Biochemist: The target is a DUF2187 domain-containing protein from Vagococcus, with this sequence: MFRPTKKAVSEEGVAFTPETPVTFVHDGEVESGTVFKQLTNSAIIEIDETEDNDNLMFQSEGKLVVSYDDLHIKKD

The starting binder is a nanobody: EVQLLESGGGLVQPGGSLRLSCAASGRTFGTSAMGWFRQAPGKGREFVATILWFGGHAYYGDSVKGRFTISRDNSKNTAYLQMNSLRAEDTAVYYCAAHDVLYGDPDDEEGYKYWGQGTQVTVSS

How does it sit?

Structural biologist: Every structure and outcome here is predicted, not measured, and numbering is sequential along each chain. In the binder's CDR2, Phe54 rests against target Phe24, His26, Leu64 and Val66, with Leu52 and Trp53 alongside on the same stretch of strand, while His57 hydrogen-bonds to target Asp70. In CDR3, Asp105 hydrogen-bonds to target Thr40.

Biochemist: How does Arg27Pro + His99Ala change predicted affinity?

Structural biologist: It probably lowers it, so we keep the starting design as the incumbent. Binder Arg27 and His99 lose their faint contacts with target Glu61 and Val65, respectively. New packing elsewhere apparently fails to compensate, and neither change can be blamed alone.

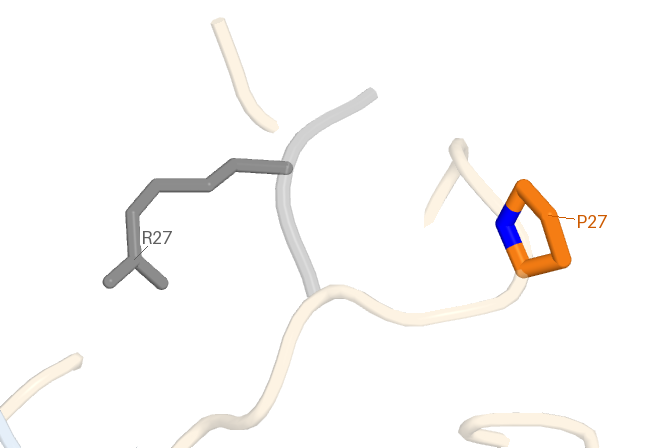
Arg27Pro, with the old binder overlaid on the new pose: old side chains are gray, new ones orange and target residues blue, though none is close enough to appear here. Here and below, any dashes link polar atoms that lie close in one sampled model; the text follows the consensus of the predictions, so the two can differ.

Biochemist: Does Tyr103Asp strengthen or weaken the complex?

Structural biologist: Neither, by prediction, so the incumbent stays. This CDR3 tyrosine has no steady contact, and aspartate only grazes target Lys37 and Ile44, suggesting the side chain contributes little.

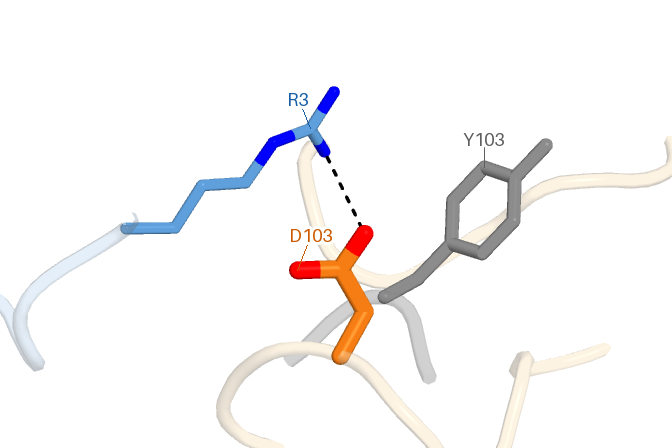
Tyr103Asp, with target Arg3.

Biochemist: Is Trp53Asn expected to bind worse than the incumbent?

Structural biologist: Yes, it is predicted to, and we drop it. Tryptophan lies against target Leu64, whereas asparagine makes no lasting contact. It is probably too small and polar to cover that leucine.

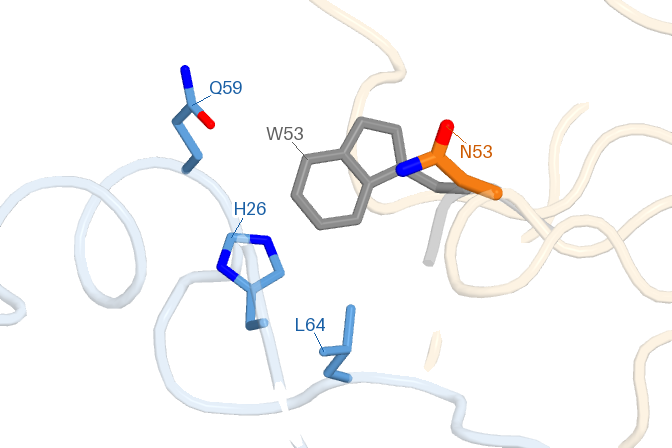
Trp53Asn, with target His26, Gln59 and Leu64.

Biochemist: How would Ser32Glu + Phe54Met change the interaction?

Structural biologist: It is expected to strengthen it, making this the incumbent. Methionine fills the same largely hydrophobic site as phenylalanine, while glutamate in CDR1 gives up serine's contact with target Val65. Binder Thr31 gains packing on target Gln59 and Leu64, and binder Trp53 on target His26. This design alone cannot separate the two changes.

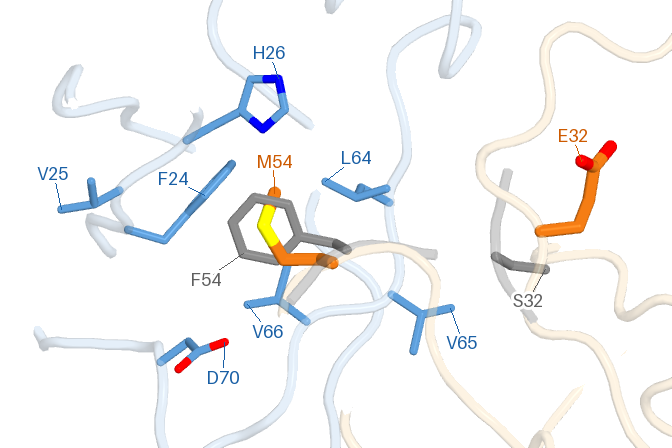
Ser32Glu + Phe54Met, with target Phe24, His26, Leu64, Val65 and Val66.

Biochemist: Going by predicted affinity, is Glu32Ser worth synthesizing?

Structural biologist: No, it is predicted to bind worse, so glutamate stays. Serine brushes target Val65, but binder Thr31 loses target Leu64, and binder Asp107 loses target Lys7. Since glutamate has no steady contact itself, I infer that it helps indirectly, perhaps by positioning CDR1.

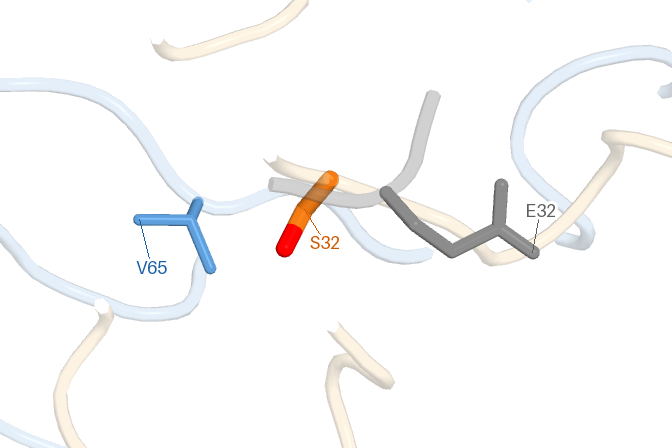
Glu32Ser, with target Val65.

Biochemist: Does His99Phe leave binding intact?

Structural biologist: No, predicted binding is badly impaired, and histidine stays. Phenylalanine presses on target Val65, which histidine only skims, but binder Thr31, Tyr59 and Asp107 all lose contacts. The larger ring in CDR3 may shift the surrounding loops.

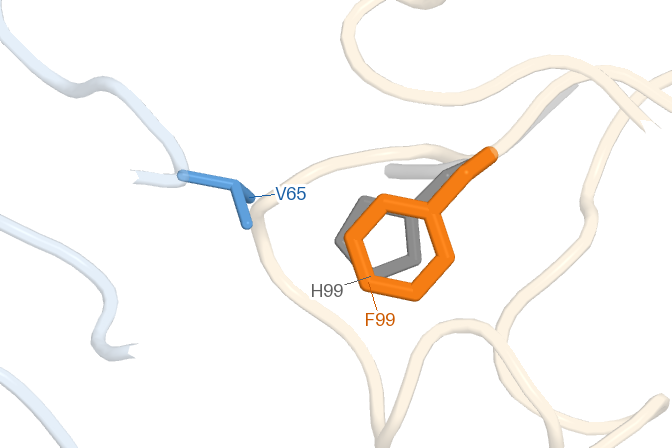
His99Phe, with target Val65.

Biochemist: What does Pro106Leu do to computed affinity?

Structural biologist: It probably raises it, and this becomes the incumbent. Leucine keeps proline's light contacts with target Leu39 and Ser42 and also reaches Val65, though binder Tyr59 loses a hydrogen bond to target Ser67. A longer nonpolar side chain may suit this part of CDR3, but such faint contacts explain little.

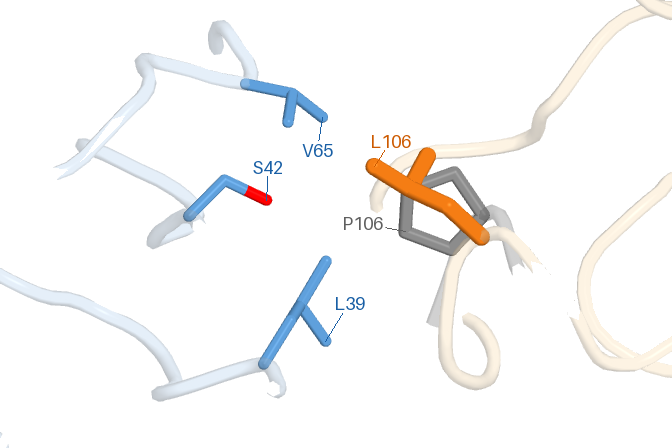
Pro106Leu, with target Leu39, Ser42 and Val65.

Biochemist: Does Leu106Glu make the complex stronger or weaker?

Structural biologist: Much weaker in the prediction, so leucine stays. Glutamate trades leucine's light contacts for packing on target Leu39 and Asn41 and hydrogen bonds to Ser42 and the nearby backbone. Binder Phe29 also loses target Gln59. Stripping water from a charged group beside Leu39 may cost more than those bonds repay.

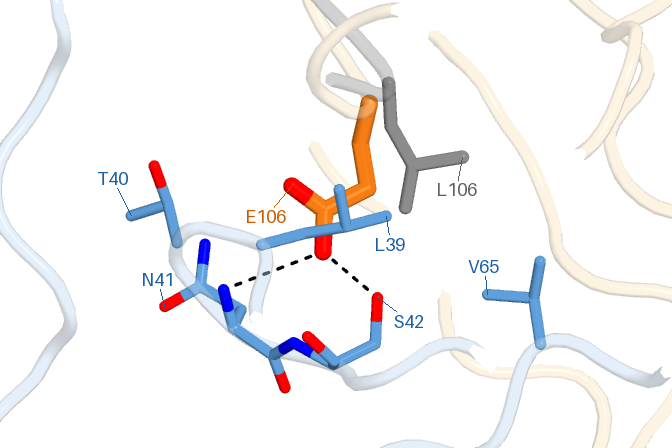
Leu106Glu, with target Leu39, Asn41, Ser42 and Val65.

Biochemist: As we decide what to keep, is Leu102Tyr expected to bind worse?

Structural biologist: No, it is predicted to bind better and takes over as the incumbent. Leucine in CDR3 hardly reaches target Phe36, while tyrosine packs against Phe36 and Lys63 and hydrogen-bonds to that lysine. A ring with a polar tip plausibly suits this mixed surface.

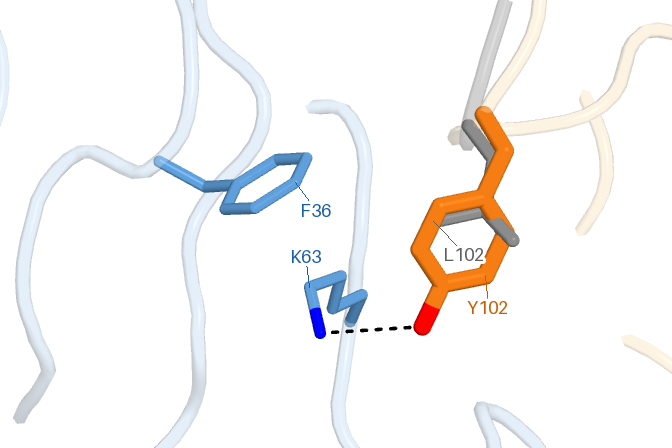
Leu102Tyr, with target Phe36 and Lys63.

Biochemist: How would His57Arg alter the interaction?

Structural biologist: It is expected to weaken it greatly, so we keep histidine, which fits against target Ser67, Asp69 and Asp70 and hydrogen-bonds to Asp70. Arginine forms a salt bridge with Asp70 but loses Asp69. The compact ring's fit may matter more than opposite charge.

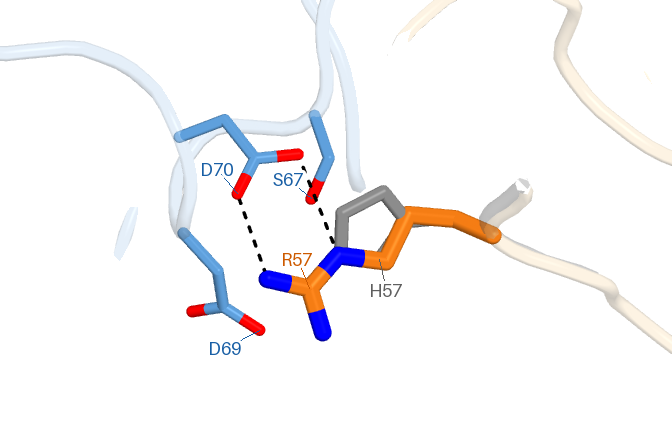
His57Arg, with target Ser67, Asp69 and Asp70.

Biochemist: Is Thr31Asn + Tyr102Phe worth making?

Structural biologist: No, it is predicted to bind far worse, and the incumbent stands. Asparagine gains a hydrogen bond to the backbone of target Ser60 but loses threonine's packing on Gln59. Phenylalanine keeps tyrosine's packing without the hydrogen bond to target Lys63. Either loss could be responsible.

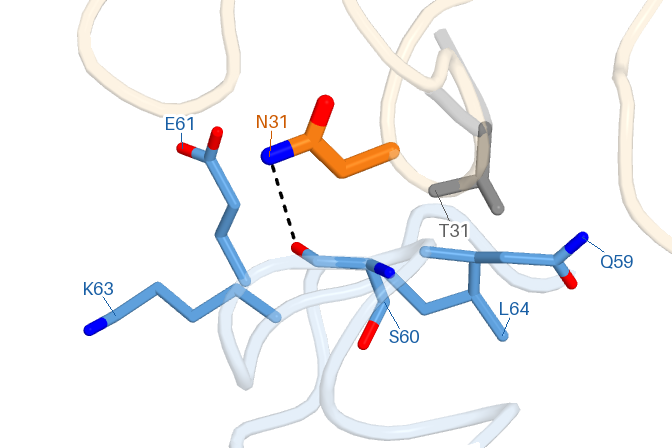
Thr31Asn, with target Gln59, Ser60 and Leu64.

Biochemist: Does binding survive Leu52Asp + Tyr103Ser?

Structural biologist: No, predicted binding falls sharply, and we discard both. Binder Leu52 ordinarily lies on target Val65 and Ser67, and binder Tyr103 now uses its backbone to bond to target Lys37. The variant has no reliable pose to inspect. I suspect the charge replacing leucine, since position 103 tolerates aspartate, but that is unproven.

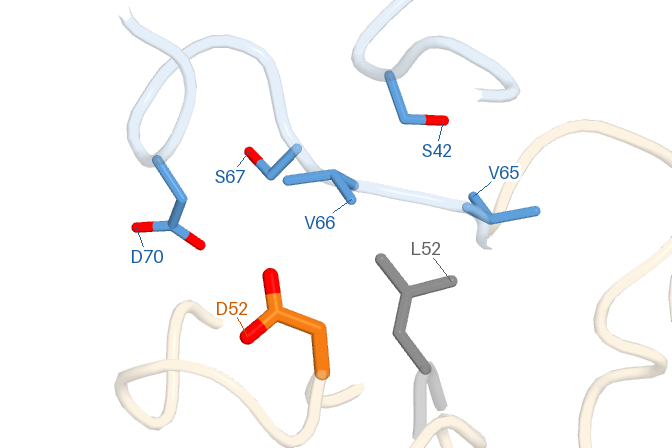
Leu52Asp, with target Ser42, Val65 and Ser67.

Biochemist: How does Leu52Val + Tyr59Ile affect predicted affinity?

Structural biologist: It probably lowers it a great deal, so neither is kept. Again the model cannot place the binder with confidence. Valine may fall short of leucine's reach to target Val65 and Ser67, or isoleucine may poorly replace tyrosine against target Asn41.

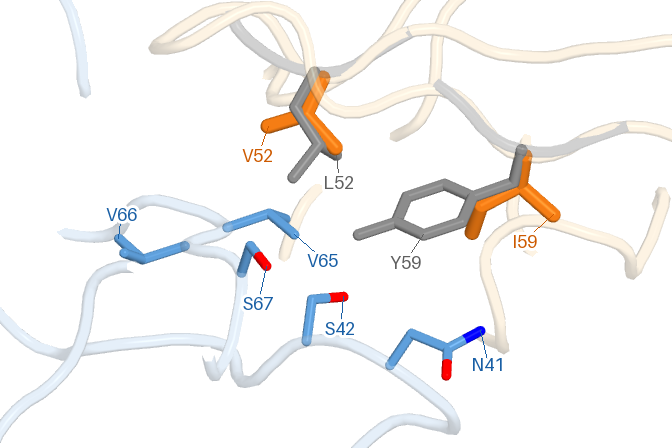
Leu52Val + Tyr59Ile, overlaid on the earlier design's pose, with target Asn41, Val65 and Ser67.

Biochemist: Does Met54Phe strengthen or weaken the complex?

Structural biologist: Neither, as modelled, so methionine stays. Phenylalanine covers the same site and also touches target Val25 and Asp70. Either hydrophobic side chain seems to serve, which points to Glu32 as the source of the earlier paired gain.

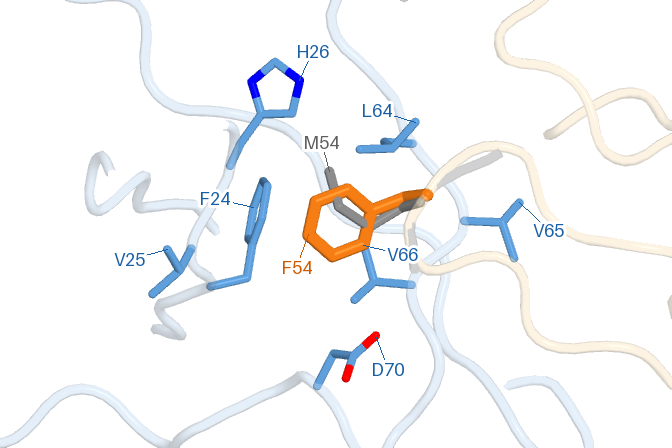
Met54Phe, with target Phe24, Val25, His26, Leu64, Val66 and Asp70.

Biochemist: Is Asp105Thr expected to bind worse than the incumbent?

Structural biologist: Yes, far worse by prediction, so we keep aspartate. It rests on target Leu39 and hydrogen-bonds to both the backbone and side chain of Thr40. With threonine, no dependable pose emerges, perhaps because a lone hydroxyl cannot reproduce the carboxylate's hold on that loop.

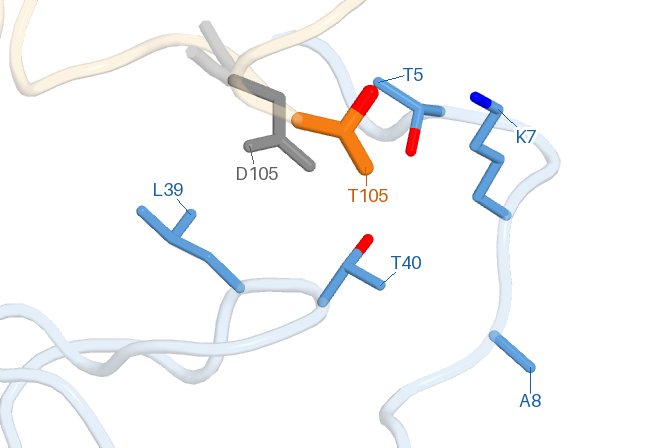
Asp105Thr, with target Lys7, Leu39 and Thr40.

Biochemist: How would Met54Asn change the interaction?

Structural biologist: It is expected to weaken it, so the incumbent remains. Asparagine keeps target Leu64 and hydrogen-bonds to His26 and the Val25 backbone, but abandons Phe24 and Val66. Polar bonds apparently cannot replace the hydrophobic cover that methionine or phenylalanine gives.

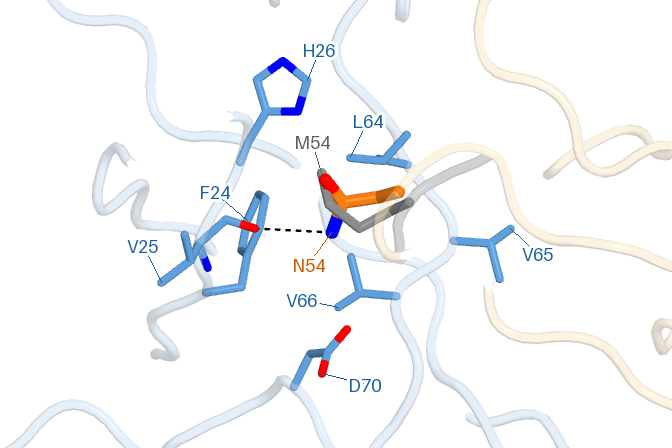
Met54Asn, with target Phe24, Val25, His26, Leu64 and Val66.

Biochemist: Which design is best overall?

Structural biologist: The one carrying Ser32Glu + Phe54Met + Leu102Tyr + Pro106Leu, predicted to bind far better than the start, with a confidently modelled interface: EVQLLESGGGLVQPGGSLRLSCAASGRTFGTEAMGWFRQAPGKGREFVATILWMGGHAYYGDSVKGRFTISRDNSKNTAYLQMNSLRAEDTAVYYCAAHDVYYGDLDDEEGYKYWGQGTQVTVSS

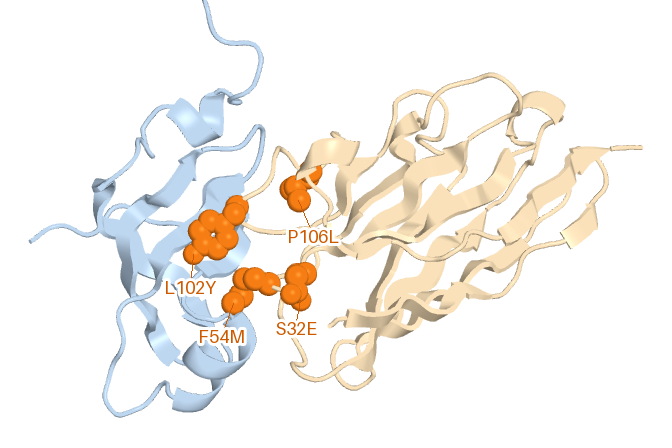
The whole final complex, with the target pale blue, the binder pale orange and side chains that differ from the start as orange spheres.

Biochemist: So what does this target want from a binder?

Structural biologist: The predictions favor hydrophobic cover from CDR2: methionine or phenylalanine at binder position 54 against target Phe24, His26, Leu64 and Val66, with Trp53 beside it. They favor binder His57 at target Asp70, Asp105 at target Thr40, Tyr102 against target Phe36 and Lys63, and Leu106 near target Leu39. Binder Glu32 seems to help indirectly, while position 103 looks tolerant. Binder Thr31, Leu52 and Tyr59 are prudent to keep, though they are only changed in pairs.

In the binder, the predictions argue against asparagine at 53 or 54, phenylalanine at 99, arginine at 57, threonine at 105 and glutamate at 106. A new hydrogen bond or salt bridge is no assurance of improvement when it disturbs the existing fit.